The target is an adhesin domain-containing protein from Acinetobacter, possibly a single domain of it.

Target sequence: MSDIQQKLKLRELEIVDEHDQPRIRLSVEQGLASIQLLNLQGEVGARIELDQAGFSKIQLASITEPLLNVKLEMDPKGSHIKFDHQNGASNYLFLNNQGASGLVMLDAQQQRKFAATVSEQGVLKIDQ

The site spans several strands and adjoining loops, mixing aromatic and charged side chains. The starting design, a 70-residue minibinder, met it mainly through its first helix.

Starting sequence: NELSSEEQYEEDMDEESRRTRREYERVLEILREEVRRGESSVSEEDRRFDDEFFRRNGVDESQVLRVVQR

Co-folded model of the target and the binder:
């Protein structure tokens, strides 16, 4: 008696709260496929994206100060998890296309306070 | 000499962080100027920069303005 819907084809889907405010959006716009979670002001606090060239990211952004950003990203040169503070402080873990990797921490003045990297030749370097 | 692949990748990420700081400081300066004059007198280019920053970072402008007014 019941029938399971097998397939929907949409360009956009919004899931709204009880006040008709969009809170979840699925879309493809200008070649960018995305899943977005929206706050009550319509700002995107979290997203998963895949662009037309096949590069993807998962991104979390704070909606109040301090402005923080966390992303897991595939870009043309490699992959990384990166934390950013509005003041320029950051840290990141990466693995690039050549197989080199690292963990790096920078303060707001872009001073490298810790770096542990493995070169594409497998050489470990630790700087403090 | 030529940067290694890991050094180039690191520099790309460090430049992104420097840009984030510069963009935030520019937004703060624009908002400080608005408060000081009591009205919006900033250029169209500065307003487009504000819009892009807020869009990219998901920022509530009122929260940033509270910081500027201290």
């Amino acid at each position: 008696m019941s029938d399971i819907q097998q397939k929907l084809k949409l360009r956009e889907l919004e899931i709204v709260d009880e006040h008709d405010q969009p809170r979840i959006r699925l879309s493809v716009e200008q070649g960018l496929a995305s899943i977005q979670l929206l706050n009550l002001q319509g700002e995107v606090g979290a997203r998963i994206e895949l662009d037309q060239a096949g590069f993807s990211k998962i991104q979390l952004a704070s909606i109040t100060e301090p402005l923080l950003n966390v992303k897991l990203e595939m870009d043309p040169k490699g992959s990384h998890i990166k934390f950013d503070h509005q003041n320029g402080a950051s840290n990141y873990l990466f693995l690039n296309n050549q197989g080199a990797s690292g963990l790096v921490m920078l303060d707001a003045q872009q001073q490298r306070k810790f770096a542990a990297t493995v070169s594409e030749q497998g050489v470990l370097k630790i700087d403090q | 000499n030529e940067l290694s692949s890991e050094e180039q990748y690191e520099e790309d990420m460090d430049e992104e962080s420097r840009r984030t700081r510069r963009e935030y400081e520019r937004v703060l300066e624009i908002l400080r100027e608005e408060v000081r004059r009591g009205e919006s007198s900033v250029s169209e280019e500065d307003r487009r920069f504000d819009d892009e920053f807020f869009r990219r970072n998901g920022v509530d402008e009122s929260q940033v303005l509270r910081v500027v007014q201290r």

All structures and outcomes below were predicted by computer, and none was measured experimentally. Each mutant was built from the running best, initially the starting design, and compared with it. Binder residues are spelled out, and target residues take three-letter names.

The first mutant changed glutamate 6 to leucine and glycine 58 to asparagine. The glutamate lay against Phe94, Ala100 and Ser119, near the like-charged Glu120, while the glycine grazed Ile63. Computed binding stayed about the same. Leucine also reached Thr117, and asparagine hydrogen-bonded to Arg47 and the Val44 backbone, for no net gain.

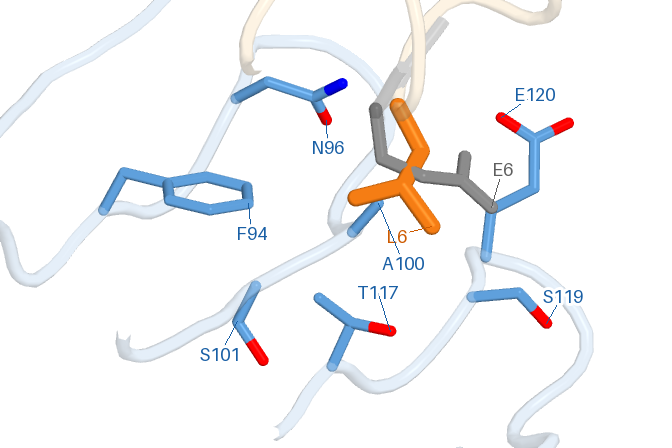
Glutamate 6 to leucine near Phe94, Ala100 and Glu120, with the old side chain gray, the new one orange and target residues blue. Only one of the repeated predictions is pictured each time, with dashes for its possible hydrogen bonds; some don't hold up in repeat predictions, and the text doesn't count them.

Next came tyrosine 9 to phenylalanine with glutamate 16 to glutamine. The tyrosine hydrogen-bonded to Asp75, His80 and the backbones of Gly78 and Ser79, and the glutamate formed salt bridges with Lys71 and Lys82. This mutant was predicted to bind worse. Phenylalanine kept much of the packing but none of the hydrogen bonds, and glutamine only hydrogen-bonded to Lys71. Either loss could have been responsible.

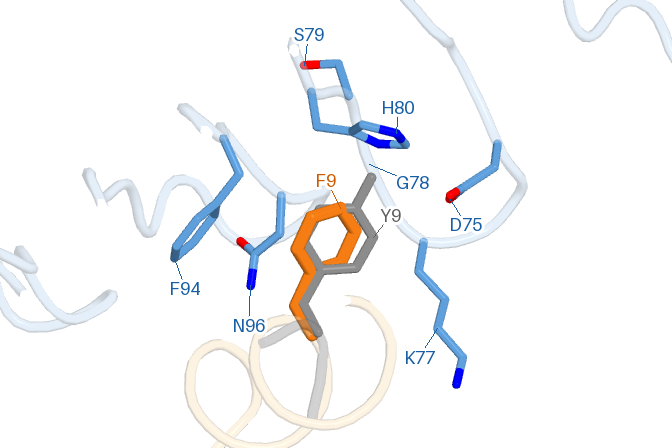
Tyrosine 9 to phenylalanine among Asp75, Gly78, Ser79 and His80.

Serine 5 to tyrosine was paired with tyrosine 9 to asparagine. The serine hydrogen-bonded to Asn96 and Glu120, and the original tyrosine rested against Lys77, Phe94 and Asn96. Computed binding went down sharply, and the binder could not be placed reliably. Asparagine may have been too short, or position 5 too tight for a ring.

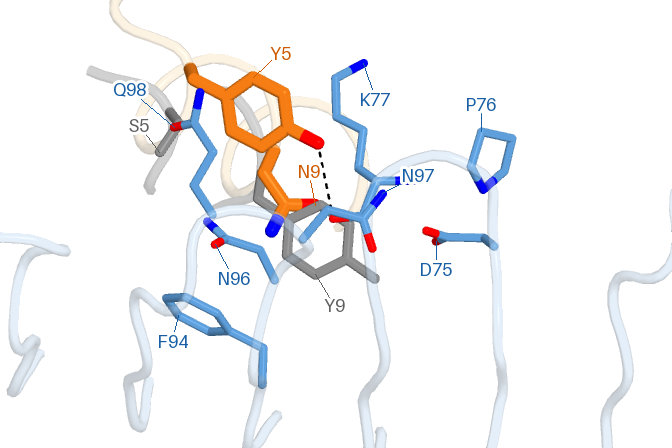
Tyrosine 9 to asparagine and serine 5 to tyrosine, with Asp75, Phe94 and Asn96.

Glutamate 10 to arginine followed, with tyrosine 24 to tryptophan. The glutamate touched Phe94 and paired with Arg112, while the tyrosine hydrogen-bonded to Glu65 and Gln86. The modelled interaction got weaker, and the binder shifted. Arginine reached Val104 and Thr117 but put a positive charge beside Arg112, and tryptophan touched only Leu67.

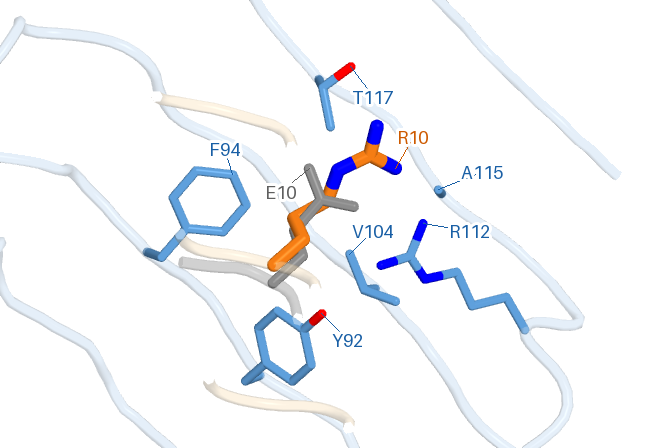
Glutamate 10 to arginine near Phe94, Val104 and Arg112.

Glutamate 10 to arginine returned alongside glutamate 6 to aspartate, altering the acids that touched Arg112 and Ala100, respectively. Computed binding was essentially unchanged. Aspartate retained only Phe94, and arginine's broader packing perhaps offset the lost salt bridge. This hinted that tryptophan had caused the previous decline.

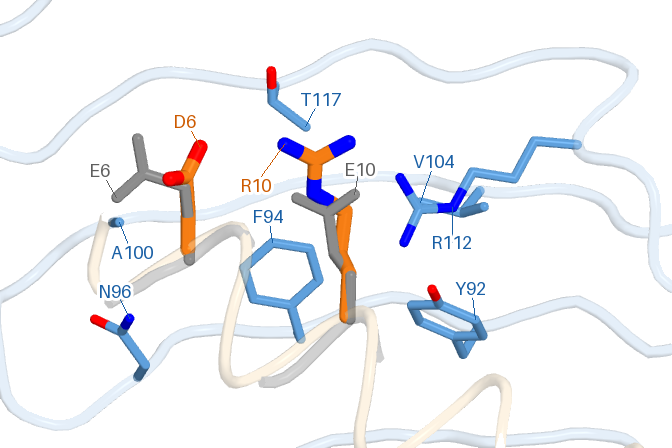
Glutamate 10 to arginine and glutamate 6 to aspartate, with Phe94, Ala100 and Arg112.

Another mutant combined glutamate 6 to lysine, beside Phe94, with glutamate 16 to aspartate, where the side chain bridged Lys71 and Lys82. The modelled interaction got much weaker. With no trustworthy pose, the cause stayed uncertain, although a shorter acid might have struggled to reach the target's lysines.

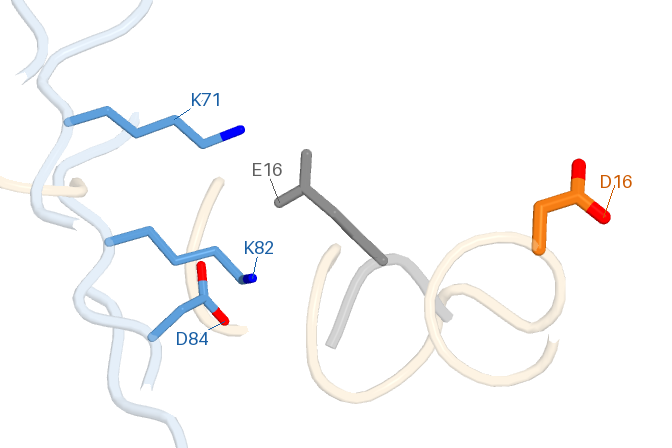
Glutamate 16 to aspartate near Lys71, Lys82 and Asp84, with the mutant laid onto the earlier pose.

Tyrosine 9 to valine came with arginine 21 to glutamate. The tyrosine linked Asp75 and His80, while the arginine touched Asn87 and the Ala108 backbone. The pair was expected to hurt greatly, and no dependable pose emerged. Valine has neither ring nor hydroxyl, a plausible cause, though the charge reversal may have contributed.

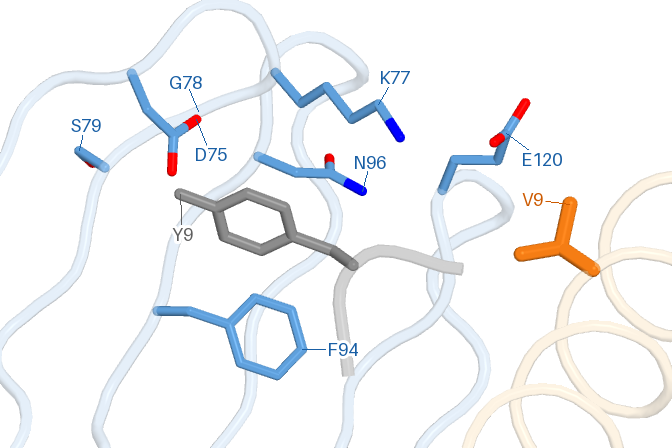
Tyrosine 9 to valine near Asp75, Lys77 and Phe94, with the mutant laid onto the earlier pose.

Serine 5 to phenylalanine and tyrosine 24 to leucine altered residues that hydrogen-bonded to Asn96 and Gln86, respectively. The mutant was predicted to bind far worse. In a shifted pose, phenylalanine touched only Gln98 and leucine only Gln86. Losing hydrogen bonds at both positions probably loosened the helix.

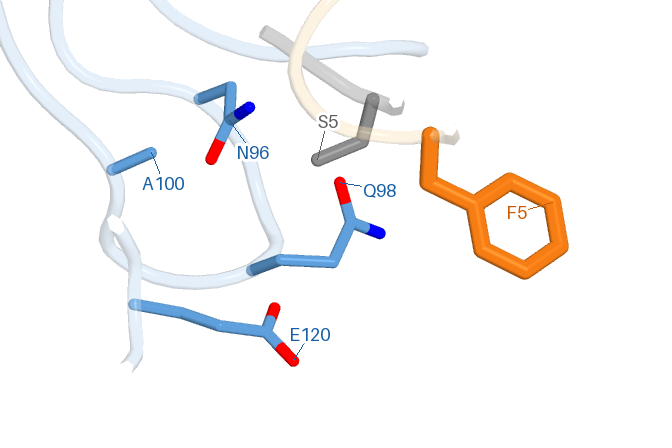
Serine 5 to phenylalanine near Asn96, Gln98 and Glu120.

Then came glutamate 10 to serine and glycine 58 to histidine. The acid paired with Arg112, and the glycine brushed Ile63. Computed binding held roughly steady. Serine hydrogen-bonded to Tyr92 and Arg112, and histidine to Arg47 and Gln59, possibly compensating for the missing salt bridge.

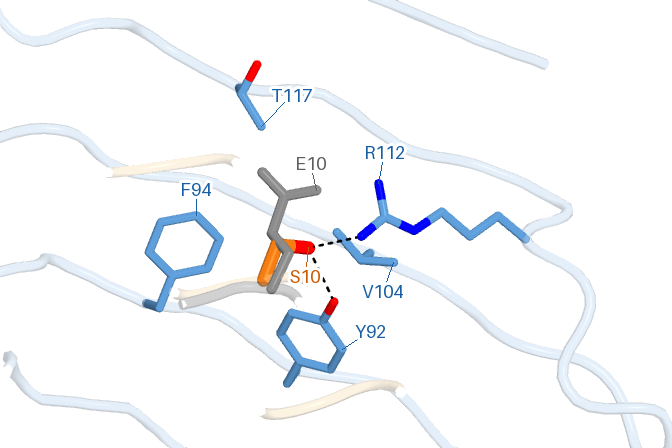
Glutamate 10 to serine beside Tyr92, Phe94 and Arg112.

Tyrosine 9 to tryptophan was combined with serine 17 to glycine. The tyrosine hydrogen-bonded to Asp75 and His80, and the serine to Lys82, Asp84 and Ser90. Computed binding went down steeply, leaving the binder's placement unresolved. The larger ring may not have fitted, while glycine lacks a hydroxyl and tends to destabilize helices.

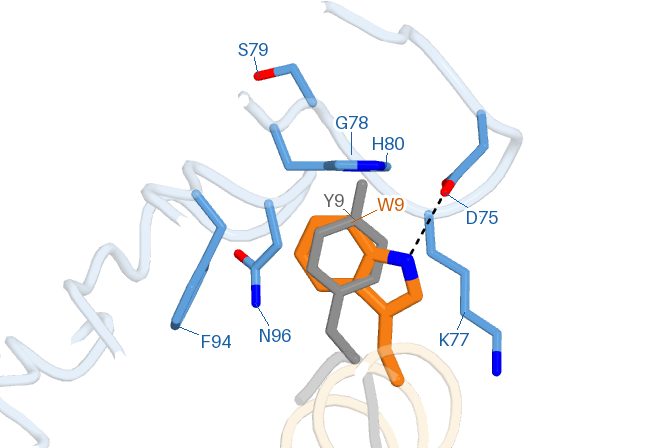
Tyrosine 9 to tryptophan among Asp75, His80 and Phe94.

The next mutant changed tyrosine 24 to proline and glutamine 63 to arginine. The tyrosine contacted Glu65, Leu67 and Gln86, whereas the glutamine had no lasting partner. It was predicted to bind worse. The binder moved, proline touched only Gln86, and arginine found no regular contact. Proline may also have distorted the helix.

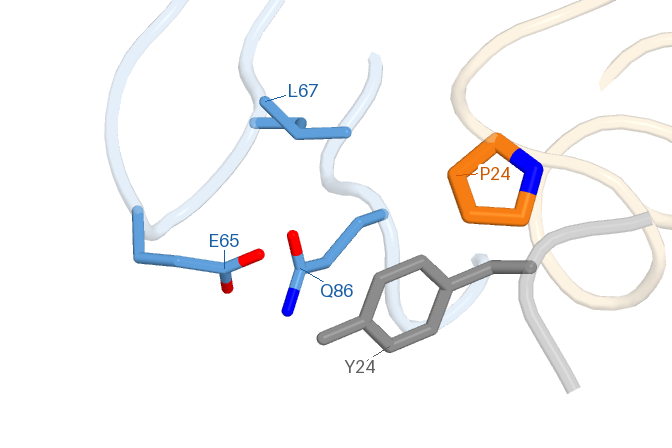
Tyrosine 24 to proline near Glu65, Leu67 and Gln86.

Phenylalanine 53 to leucine and valine 67 to arginine replaced residues that did not consistently touch the target. The modelled interaction was about as strong as before. Although the pose shifted, neither new side chain engaged the target.

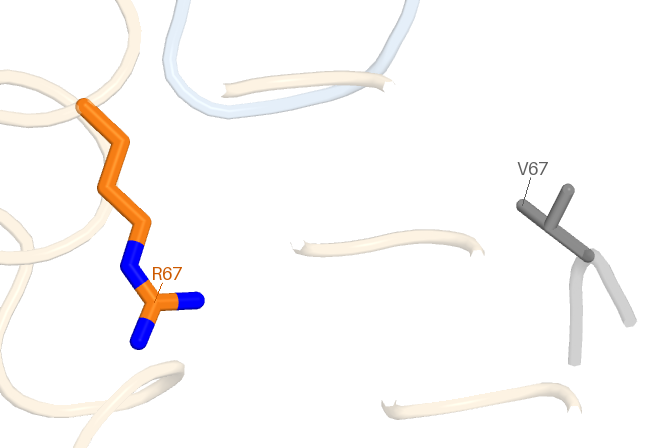
Valine 67 to arginine, with the old binder laid onto the new pose and no target residue close enough to draw.

Glutamine 8 to alanine accompanied tyrosine 24 to phenylalanine. The glutamine skimmed Lys77, and the tyrosine hydrogen-bonded to Glu65 and Gln86. Computed binding hardly moved. The binder resettled with phenylalanine against Leu67, His85, Gln86 and their neighbors, suggesting that ring packing could substitute for those hydrogen bonds.

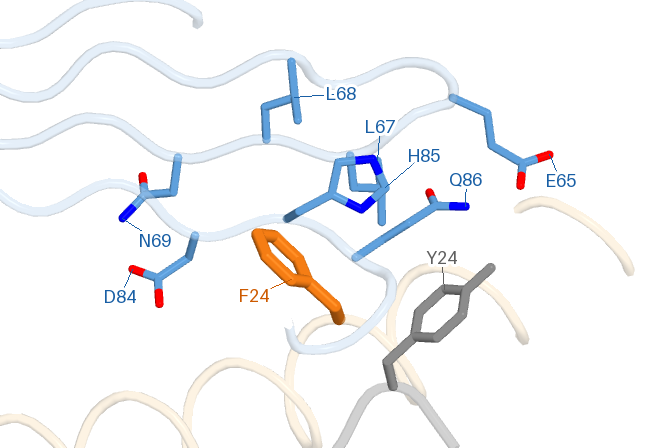
Tyrosine 24 to phenylalanine among Leu67, His85 and Gln86.

Aspartate 14 to glutamate came with aspartate 60 to serine. The first hydrogen-bonded to Tyr92, touched Leu106 and paired with Arg112, while the second had no stable contact. The modelled interaction got much stronger, and this mutant became the running best. Glutamate kept those interactions and added packing against Tyr92 and Arg112, plausibly through its extra methylene. Serine 60 grazed Glu43, and serine 62 now hydrogen-bonded to it, so removing an acid may have eased that approach. Neither replacement was tested alone.

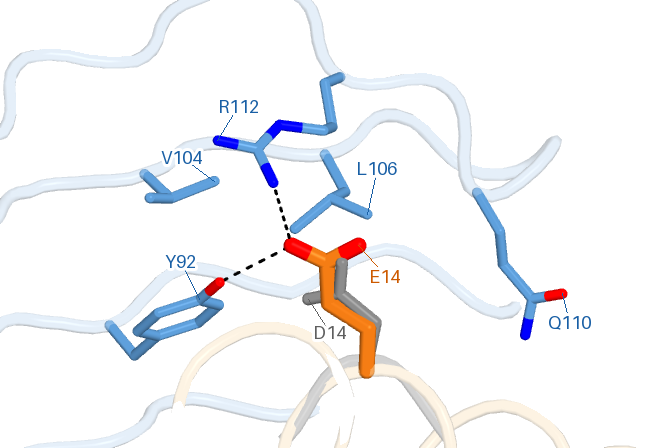
Aspartate 14 to glutamate beside Tyr92, Leu106 and Arg112.

On that background, arginine 18 to leucine was paired with glutamine 63 to asparagine. The arginine touched Gln110, and the glutamine now lay against Glu43. Computed binding went down substantially. Leucine still touched Gln110 and asparagine moved to Ile63 and Thr64, while backbone hydrogen bonds to Lys82 and Arg47 vanished elsewhere. The local contacts did not explain so large a drop.

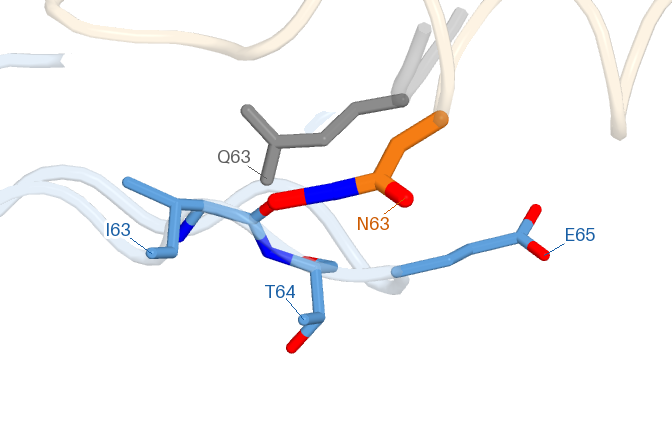
Glutamine 63 to asparagine near Ile63 and Thr64, with the old binder laid onto the new pose.

Glutamate 10 to methionine and glutamine 63 to threonine followed. The glutamate lay on Tyr92 and Phe94 and paired with Arg112, and the glutamine touched Glu43. Predicted to bind better, this mutant became the running best. Methionine extended the packing to Val104 and Thr117, while glutamate 7 took up a salt bridge with Arg112. Threonine hydrogen-bonded to the Ile63 backbone and touched Thr64 and Pro66. Better packing at either position could have explained the gain.

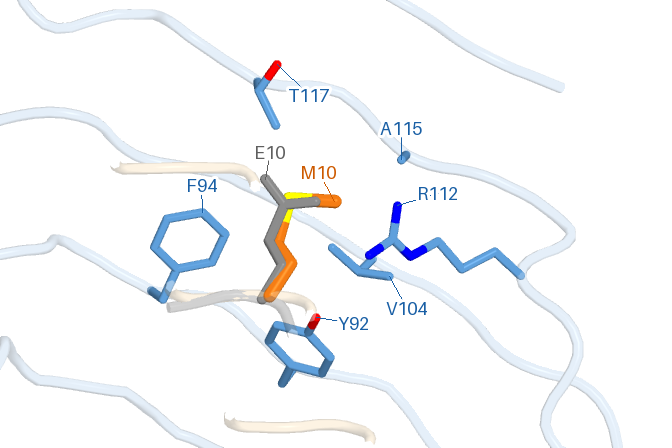
Glutamate 10 to methionine among Tyr92, Phe94, Val104 and Thr117.

Glutamate 7 to glutamine and threonine 63 to valine then altered those new partners of Arg112 and Ile63. The pair was expected to make little difference. Glutamine hydrogen-bonded to Arg112, and valine kept the loop packing and added Glu43, suggesting that threonine's hydrogen bond was dispensable.

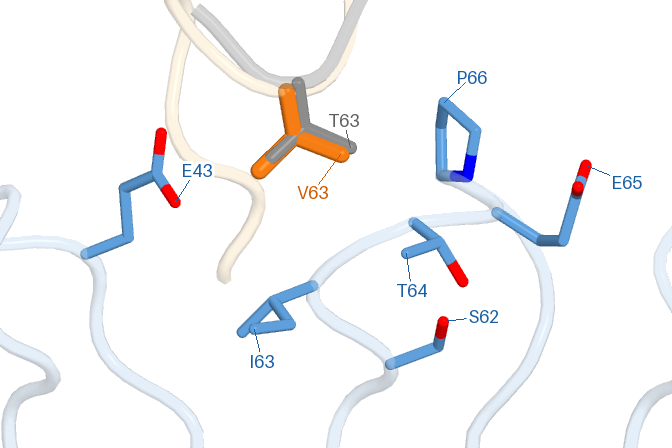
Threonine 63 to valine near Glu43, Ile63, Thr64 and Pro66.

Glutamate 6 to tyrosine was combined with arginine 70 to asparagine. The glutamate touched Phe94, Ala100, Thr117 and Ser119, while the arginine paired with Glu65 and hydrogen-bonded to the Thr64 backbone. The modelled interaction got weaker. Tyrosine kept the same neighbors but asparagine lost hold of the target, a plausible though unproven cause.

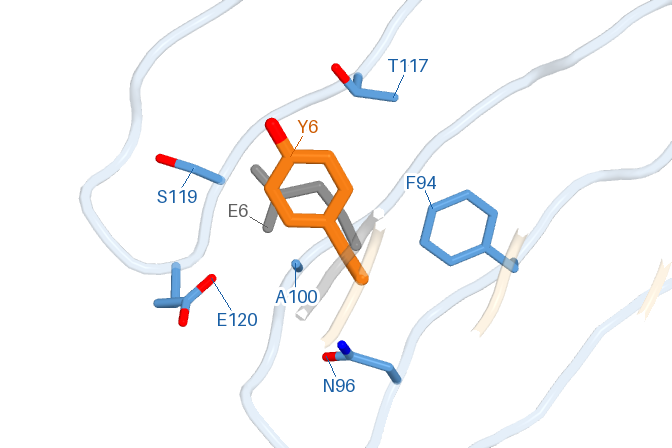
Glutamate 6 to tyrosine near Phe94, Ala100, Thr117 and Ser119.

The best design overall carried aspartate 14 to glutamate, aspartate 60 to serine, glutamate 10 to methionine and glutamine 63 to threonine. It was predicted to bind far better than the start, with a confidently modelled interface.

Final sequence: NELSSEEQYMEDMEEESRRTRREYERVLEILREEVRRGESSVSEEDRRFDDEFFRRNGVSESTVLRVVQR

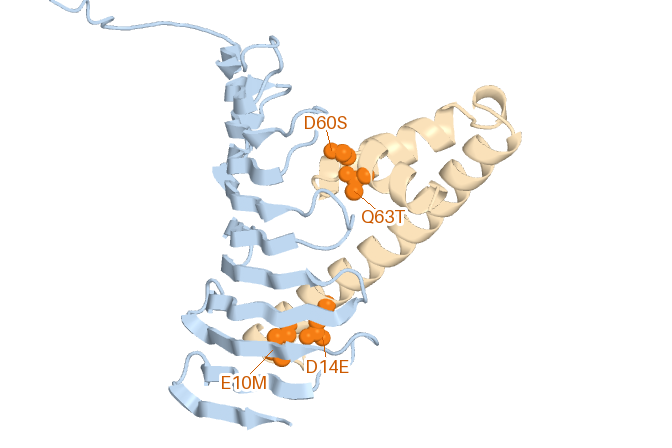
The final complex, with the target pale blue, the binder pale orange and the replaced side chains as orange spheres.

For this target, the predictions favored a helix anchored by tyrosine 9, with its ring against Phe94 and hydrogen bonds to Asp75 and His80. Every mutant lacking it was predicted to bind worse, though each carried a second replacement. Around Tyr92 and Arg112, the favored combination was a flexible hydrophobic side chain at position 10 and a long acid at 14. Near Glu43 and Pro66, it was a small neutral residue at 60 and threonine or valine at 63. Position 24 accepted tyrosine or phenylalanine.

With the same caution about paired replacements, the predictions favored keeping serines 5 and 17, glutamate 16 and arginines 18, 21 and 70, and avoiding aromatic rings at position 5 and tryptophan, leucine or proline at 24.